Student: The target is a YlxP-like protein from Halanaerobium: MIIASCKLKLYLPGLSSLKDKRHIIKSLLQKSKNKFNVAAAELESQDYLQTAVIGVVTVGNDYRYLQSIMDKYLDFIDTFHEFSVDDYEVNISR

The starting binder is an antibody Fv: VH: EVTLKESGPALVKPTQTLTLTCTFSGFSLFTSGGAIGWIRQPPGKALEWLANIYRRGSEYYNPSLKNRLTISKDTSKNQVVLTMTNMDPVDTATYYCARADDDDFDVWGQGTMVTVSS VL: DIQMTQSPSSLSASVGDRVTITCLASEDIKNFFAWYQQKPGKAPKLLIYAASVLESGVPSRFSGSGSGTDYTLTISSLQPEDFATYYCQQTLEEPYTFGGGTKVEIK

Structure prediction before any mutation:
């Protein structure tokens, strides 16, 4: 069993309310689950207006396949205009 | 203001290689992120996705055209290049480049018509 | 590959009419779905993304609905400038396939 995870630190400029932030994050989490078959959650900074920390995790039996899924996930994240990625960490281990 | 423009030959002979260049401005694949894709449309027919290239350098291709397509980028010139080998008259189409944003193509170039004939 | 079956292939309607265009996916595409408008001699223009979200600058008479395999574009009151061909697209997985198009003609 091999576990792949990605932790993202996001910057969301120009928001005036936490309600608007929650809509963006909820949409991102749902799209992540639906497109990549991952478990996804907001991890930190729930009360901060312009910062979000997101985690995704999946499981498989092939290291290179899971690495390709994490690469595709980062490519997908790069296409969103509502936020930018300040930092990320990908871990793939048994 | 994001803009994209396709350039390349209007006429290509069968078996030749087509090279198309997408020049874009108003965003940068290096700093802004995102992706550039290529889509074609034969006259009077539906749109067909060809390839995407992403900020990180990942390249994805339509499997029905695999081994005929190569996509590359030159971020210093704000250009993406599509190469398609072994052209055939059925490949006659308008070729578009477009920016991919949030799973869809939000800004398109004007398109360039490529005719493949003797 | 996910096939997108679009209907009707063409329709004629009068200014002010409500117009409905349907797109069926061969499998659940989980709202990874977009609508495009294309006028003759022009590039496609994104109208709706994520099945139901209007792109900036798109008039409110356009709306998208549906889920799973069944998606619908509605124009609530057709205007002369809405004469165009409309395409659907799934964006769940490569290849990102398009529907065959619906040509809307103004009577």
């Amino acid at each position: 069993m091999i576990i792949a995870s990605c932790k993202l630190k996001l910057y969301l400029p120009g928001l005036s309310s936490l309600k608007d932030k929650r809509h963006i994050i909820k949409s991102l989490l749902q799209k992540s689950k639906n497109k990549f078959n991952v478990a996804a959650a907001e991890l930190e900074s729930q009360d901060y207006l312009q910062t979000a920390v997101i985690g995704v995790v999946t499981v498989g039996n092939d290291y290179r396949y899971l690495q390709s899924i994490m690469d595709k996930y980062l490519d997908f994240i790069d296409t969103f205009h509502e936020f930018s990625v300040d930092d990320y960490e990908v871990n793939i281990s048994r | 203001e994001v803009t994209l423009k396709e350039s390349g030959p209007a006429l290509v002979k069968p078996t030749q290689t087509l090279t198309l260049t997408c020049t874009f401005s108003g965003f940068s694949l290096f700093t802004s992120g995102g992706a550039i894709g290529w889509i074609r449309q034969p006259p009077g027919k539906a749109l067909e996705w060809l390839a995407n290239i992403y900020r990180r350098g990942s390249e994805y291709y339509n499997p029905s055209l695999k081994n005929r397509l190569t996509i590359s980028k030159d971020t210093s010139k704000n250009q993406v290049v599509l190469t398609m080998t072994n052209m055939d008259p059925v490949d006659t189409a308008t070729y578009y480049c477009a920016r991919a944003d949030d799973d869809d193509f939000d800004v398109w170039g004007q398109g360039t018509m490529v005719t493949v004939s003797s | 590959d996910i096939q997108m079956t679009q209907s009707p292939s063409s329709l004629s309607a009068s200014v002010g009419d409500r117009v409905t265009i349907t797109c069926l996916a061969s499998e659940d595409i989980k709202n990874f779905f977009a609508w495009y408008q294309q006028k003759p001699g022009k590039a496609p223009k994104l109208l709706i993304y994520a099945a139901s979200v209007l792109e900036s600058g798109v008039p409110s008479r356009f709306s998208g609905s549906g889920s799973g395999t069944d998606y619908t574009l509605t124009i609530s009151s057709l205007q002369p400038e809405d004469f165009a061909t409309y395409y659907c697209q799934q964006t769940l997985e490569e290849p990102y396939t398009f529907g065959g198009g619906t040509k809307v003609e103004i009577k």

Where do they meet?

Tutor: On a largely helical patch of the target, with lysines K31, K35 and K72, acidic D75 and D78, and a loop carrying F80, H81 and E82. Heavy CDR-H2 faces D75 and D78, CDR-H3 reaches K31, K35 and the loop, and the light chain meets N34, K35 and K72. Numbering is sequential along each chain, not an antibody scheme. Nothing here is measured; all structures and outcomes are predicted.

Student: Does heavy D101T make this binder stickier to the target?

Tutor: Yes, it is predicted to be stickier, and becomes the incumbent. In CDR-H3, the aspartate rests against target H81 and hydrogen-bonds to it, while threonine only grazes T79 and H81. Those contacts don't explain the gain. Perhaps shedding a charge from a very acidic loop is worth more than the bond.

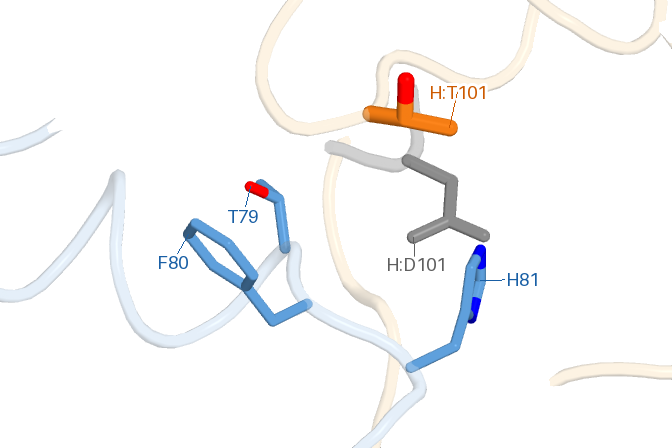
Heavy D101T near target T79, F80 and H81, with the old side chain gray, the new one orange and target residues blue. Here and below, any dashes link polar atoms that lie close in one sampled model; the description keeps to bonds found in a majority of the models.

Student: Does the light L92K mutant bind less well than the incumbent?

Tutor: No, it is expected to bind about as well, and leucine stays. Either CDR-L3 side chain lies against target K35, so lysine's hydrocarbon stem may stand in for leucine.

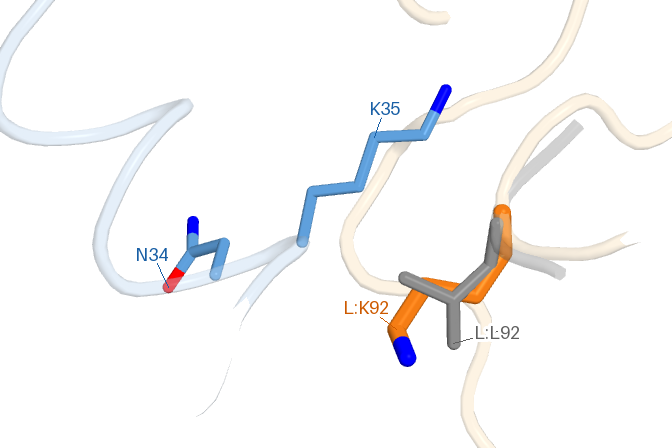
Light L92K with target N34 and K35.

Student: Would heavy A35G make any difference to binding?

Tutor: Yes, modelled binding is weaker, so alanine stays. This CDR-H1 residue brushes target T79, and glycine keeps no lasting contact. Removing the methyl may leave a gap or loosen the backbone.

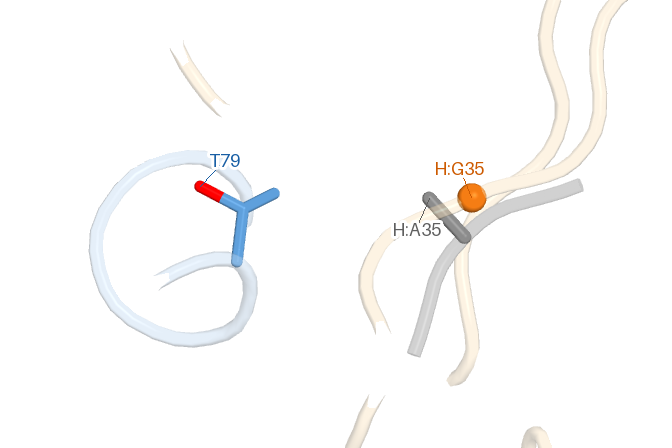
Heavy A35G beside target T79.

Student: Can you tell me whether heavy G34T with heavy S58P improves affinity?

Tutor: No, predicted affinity drops sharply, and neither is kept. In the incumbent, G34 of CDR-H1 skims target D78, and S58 of CDR-H2 hydrogen-bonds to target D75. The mutant cannot be placed reliably, so its contacts are unknown. Threonine might crowd the glycine site, while proline removes a hydroxyl and constrains the backbone, but the blame can't be apportioned.

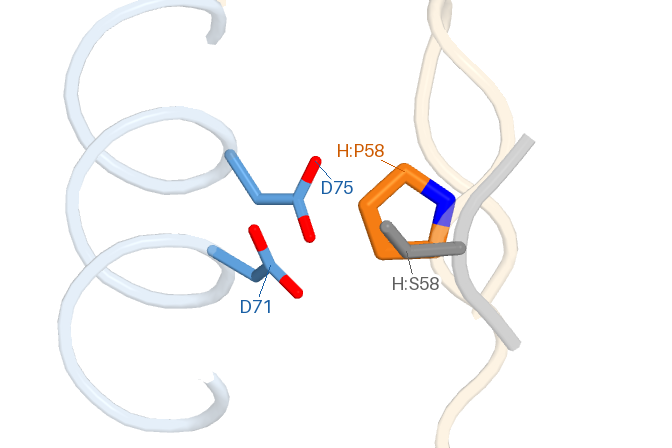
Heavy S58P laid onto the earlier design's pose, with target D71 and D75.

Student: Is heavy Y60W likely to harm binding?

Tutor: Yes, it is predicted to be harmful, and tyrosine stays. This CDR-H2 tyrosine leans on target K72 and D75 and hydrogen-bonds to D75. Tryptophan keeps only the K72 contact. Heavy R56 and S58 gain backbone hydrogen bonds to D75, but these apparently don't make up for the tyrosine's bond.

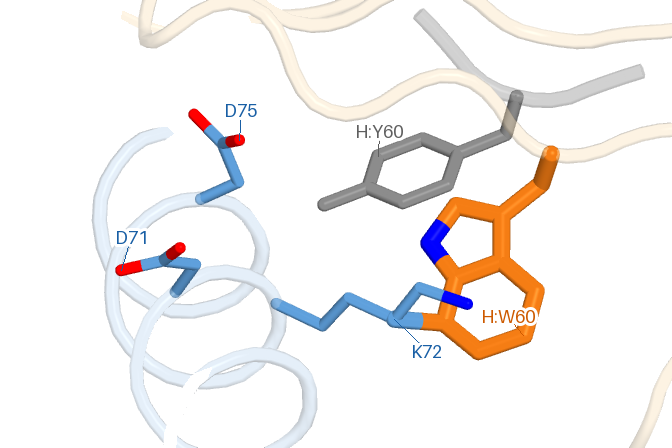
Heavy Y60W with target D71, K72 and D75.

Student: Would ordering heavy R56D with heavy D102F give me a better binder?

Tutor: No, a far worse one by prediction, so the incumbent stands. R56 in CDR-H2 forms a salt bridge with target D78 and lies along L74 and Y88. D102 in CDR-H3 pairs with target K31, touches F76 and F80, and has a backbone hydrogen bond to T79. No trustworthy arrangement emerges for the mutant. Both changes remove a complementary charge, and one puts an acid near target D78; either could be responsible.

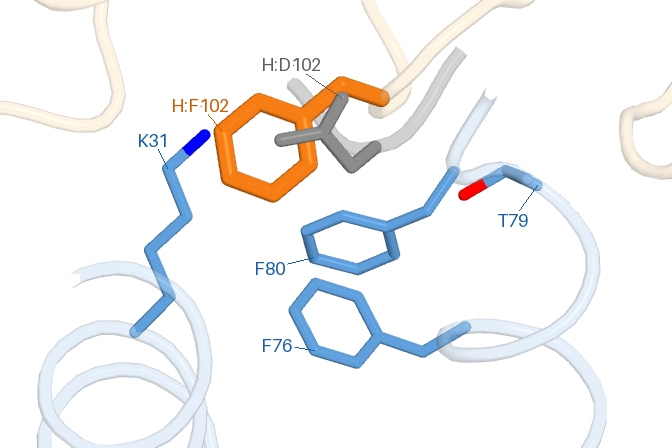
Heavy D102F laid onto the earlier design's pose, with target K31, F76, T79 and F80.

Student: Does heavy S58V make the binder stickier?

Tutor: No, it is computed to be much less sticky, and is dropped. Valine still touches target D75 but cannot supply serine's hydrogen bond. Pressing a nonpolar group against a carboxylate is probably costly. The earlier proline mutant also lacks this hydroxyl.

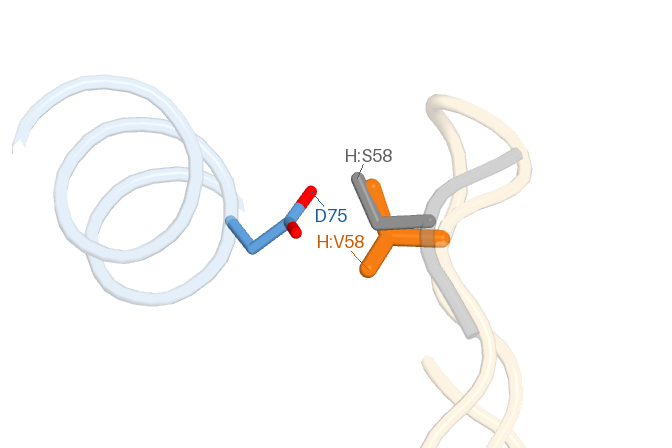
Heavy S58V beside target D75.

Student: Does the heavy R56Y mutant bind less well than the incumbent?

Tutor: Yes, less well in the prediction, so arginine stays. Tyrosine preserves the contacts with target L74 and Y88, settles against D75 and D78, and adds a backbone hydrogen bond to D75. Heavy G34, heavy T101 and light F32 gain contacts too. But the salt bridge to target D78 disappears, suggesting that positive charge beside these acids matters more than added contact.

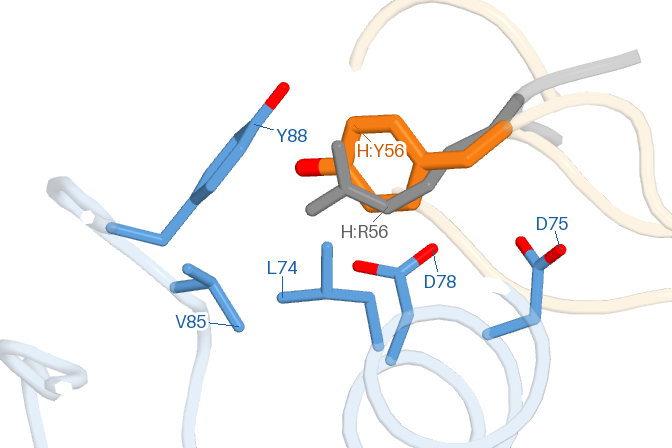
Heavy R56Y with target L74, D75, D78, V85 and Y88.

Student: Would heavy D102E leave it binding any differently?

Tutor: Yes, it is expected to bind more strongly, and becomes the incumbent. Glutamate retains the salt bridge to target K31, the backbone bond to T79 and the contacts with F76 and F80, and now also lies against K31. The extra methylene may let it fit that lysine better, despite bringing its charge close to target E82.

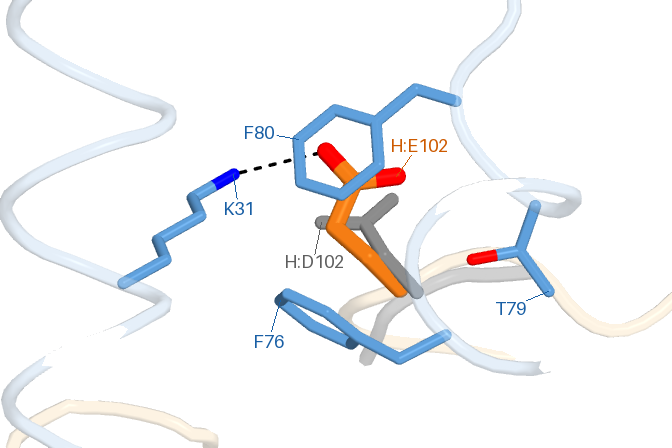
Heavy D102E with target K31, F76, T79 and F80.

Student: Tell me whether heavy R56H with light F32Y improves affinity.

Tutor: No, computed affinity falls steeply, and both are discarded. Heavy H56 hydrogen-bonds to target D78, but gives up arginine's salt bridge and its contacts with L74 and Y88. In CDR-L1, light Y32 keeps phenylalanine's contacts with target K31, N34 and K35, adding F76 and a hydrogen bond to the K31 backbone. The shorter, mostly neutral histidine seems the likelier cause, though neither change is tested alone.

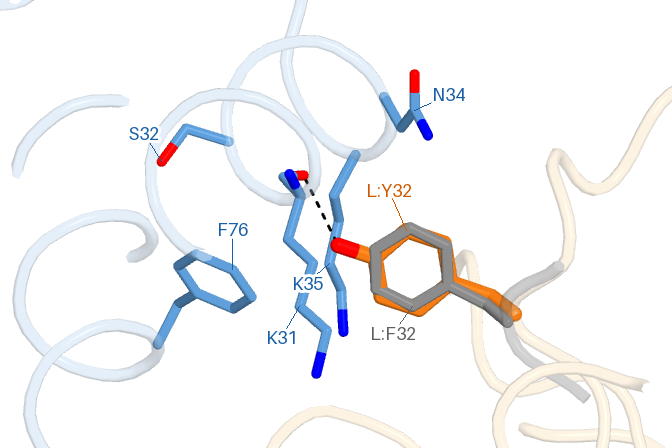
Light F32Y with target K31, S32, N34, K35 and F76.

Student: Is heavy Y54H likely to be harmful?

Tutor: No, the predicted effect is neutral, and tyrosine stays. This CDR-H2 ring covers target D75 and T79. Histidine reaches only D75, which heavy Y60 now also leans on, possibly compensating for the smaller ring.

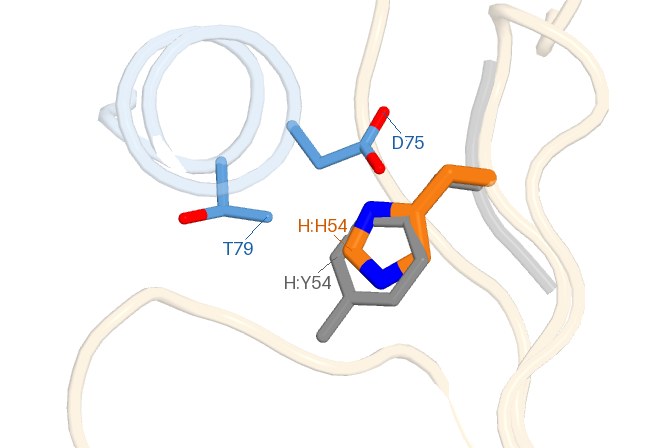
Heavy Y54H with target D75 and T79.

Student: Would ordering heavy A100V with heavy T101V give me a better binder than I have now?

Tutor: Yes, a better one by prediction, and the pair joins the incumbent. In CDR-H3, position 100 only grazes target T79 before and after, while V101 turns threonine's faint touch on target H81 into firm contact. Heavy R99 gains a hydrogen bond to H81, light L92 gains a backbone bond to target K35, and heavy D103 switches its salt bridge from target K31 to K35. Meanwhile heavy R56 loses its bridge to target D78, and heavy E102 its contact with F76. The valines may reseat the loop favorably, but neither can take the credit alone.

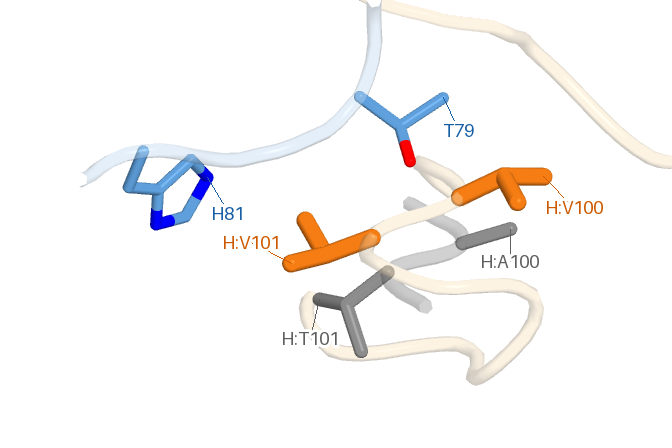
Heavy A100V and T101V with target T79 and H81.

Student: Does light L92K make this new incumbent stickier?

Tutor: No, it is modelled as about equally sticky, so leucine again stays. Leucine rests on target K35 and makes a backbone hydrogen bond to it, whereas lysine merely skims N34 and K35. Those contacts seem dispensable.

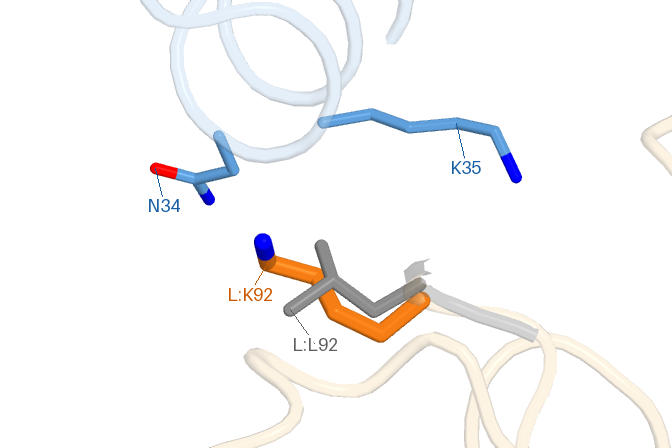
Light L92K beside target N34 and K35.

Student: Does the light F33L mutant bind less well?

Tutor: No, about as well in the prediction, and the incumbent is unchanged. Neither side chain at this CDR-L1 position holds a contact with the target, which probably explains the indifference.

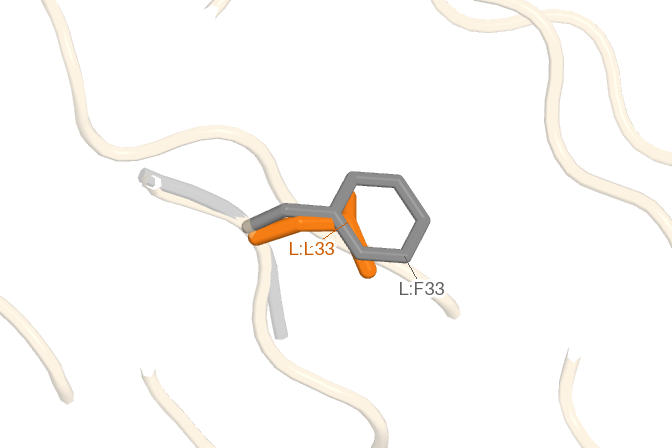
Light F33L, with no target residue close enough to draw.

Student: Would light Y96F alter binding?

Tutor: No, essentially no difference is predicted, and tyrosine stays. Both rings, in CDR-L3, only just reach target K35, so the hydroxyl appears to contribute little.

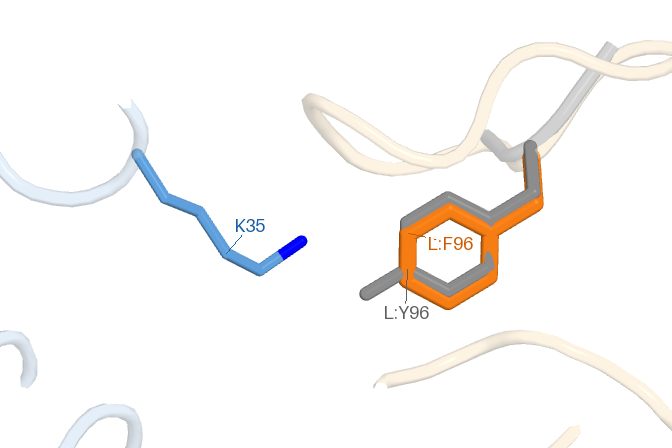
Light Y96F near target K35.

Student: Can you tell me whether heavy Y60E improves affinity?

Tutor: No, modelled affinity drops, so tyrosine remains. Glutamate might look like a partner for target K72, but it makes no stable contact, losing both the ring's contact with K72 and the hydrogen bond to D75. Heavy R56 regains its bridge to target D78, and it and heavy S58 add backbone bonds to D75, while heavy R99 loses its bond to H81 and light L92 its hold on K35. As with tryptophan, the inference is that this site prefers a ring bearing a hydroxyl.

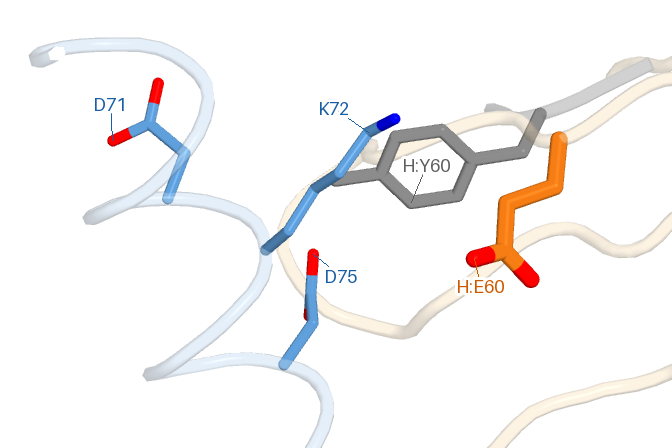
Heavy Y60E with target D71, K72 and D75.

Student: Is light T91N likely to harm binding?

Tutor: No, it is expected to be neutral, and threonine stays. This CDR-L3 residue hydrogen-bonds to target K35 through its backbone, which asparagine also does. Heavy D103 gains further contact with K35, without evident benefit.

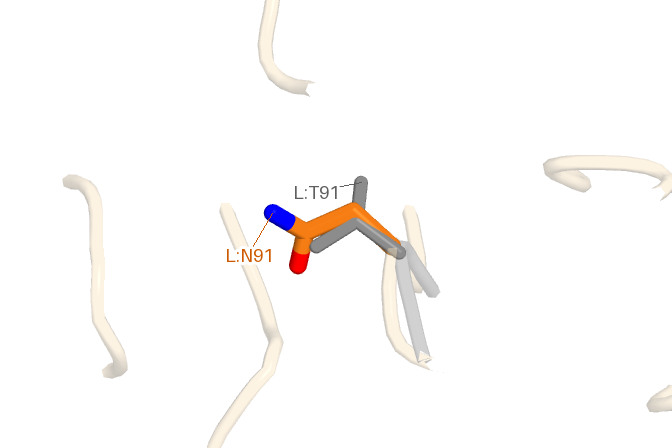
Light T91N, with no target residue near enough to be shown.

Student: Which design comes out best overall?

Tutor: The one carrying heavy A100V, D101V and D102E, with position 101 reached by way of threonine. It is predicted to bind far better than the start, and its interface is modelled with confidence.

Its sequence is: VH: EVTLKESGPALVKPTQTLTLTCTFSGFSLFTSGGAIGWIRQPPGKALEWLANIYRRGSEYYNPSLKNRLTISKDTSKNQVVLTMTNMDPVDTATYYCARVVEDDFDVWGQGTMVTVSS VL: DIQMTQSPSSLSASVGDRVTITCLASEDIKNFFAWYQQKPGKAPKLLIYAASVLESGVPSRFSGSGSGTDYTLTISSLQPEDFATYYCQQTLEEPYTFGGGTKVEIK

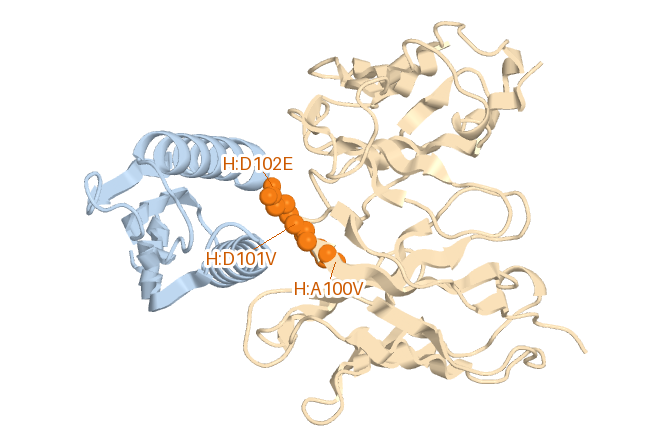
The whole final complex, target pale blue and binder pale orange, with side chains that differ from the start as orange spheres.

Student: What does this target want from a binder?

Tutor: Around target D75 and D78, the predictions favor hydrogen-bond donors and positive charge. Keep the small hydroxyl of heavy S58 and the phenol of heavy Y60, both bonded to D75. Keep arginine at heavy 56, which finally pairs with D75 and lies along target L74 and Y88. Heavy R55 bridges to target D78 and light E94 to target K72, though neither is varied.

In CDR-H3, they favor acids facing target lysines, with heavy E102 at K31 and the unvaried heavy D103 at K35. Near target T79 and H81 they favor uncharged residues, best of all the valine pair at heavy 100 and 101. Heavy 54 and light 33, 91, 92 and 96 tolerate the changes tried but gain nothing.

They disfavor glycine at heavy 35, valine at heavy 58, tryptophan or glutamate at heavy 60, and giving up the heavy 56 arginine, even for a residue that touches more of the target.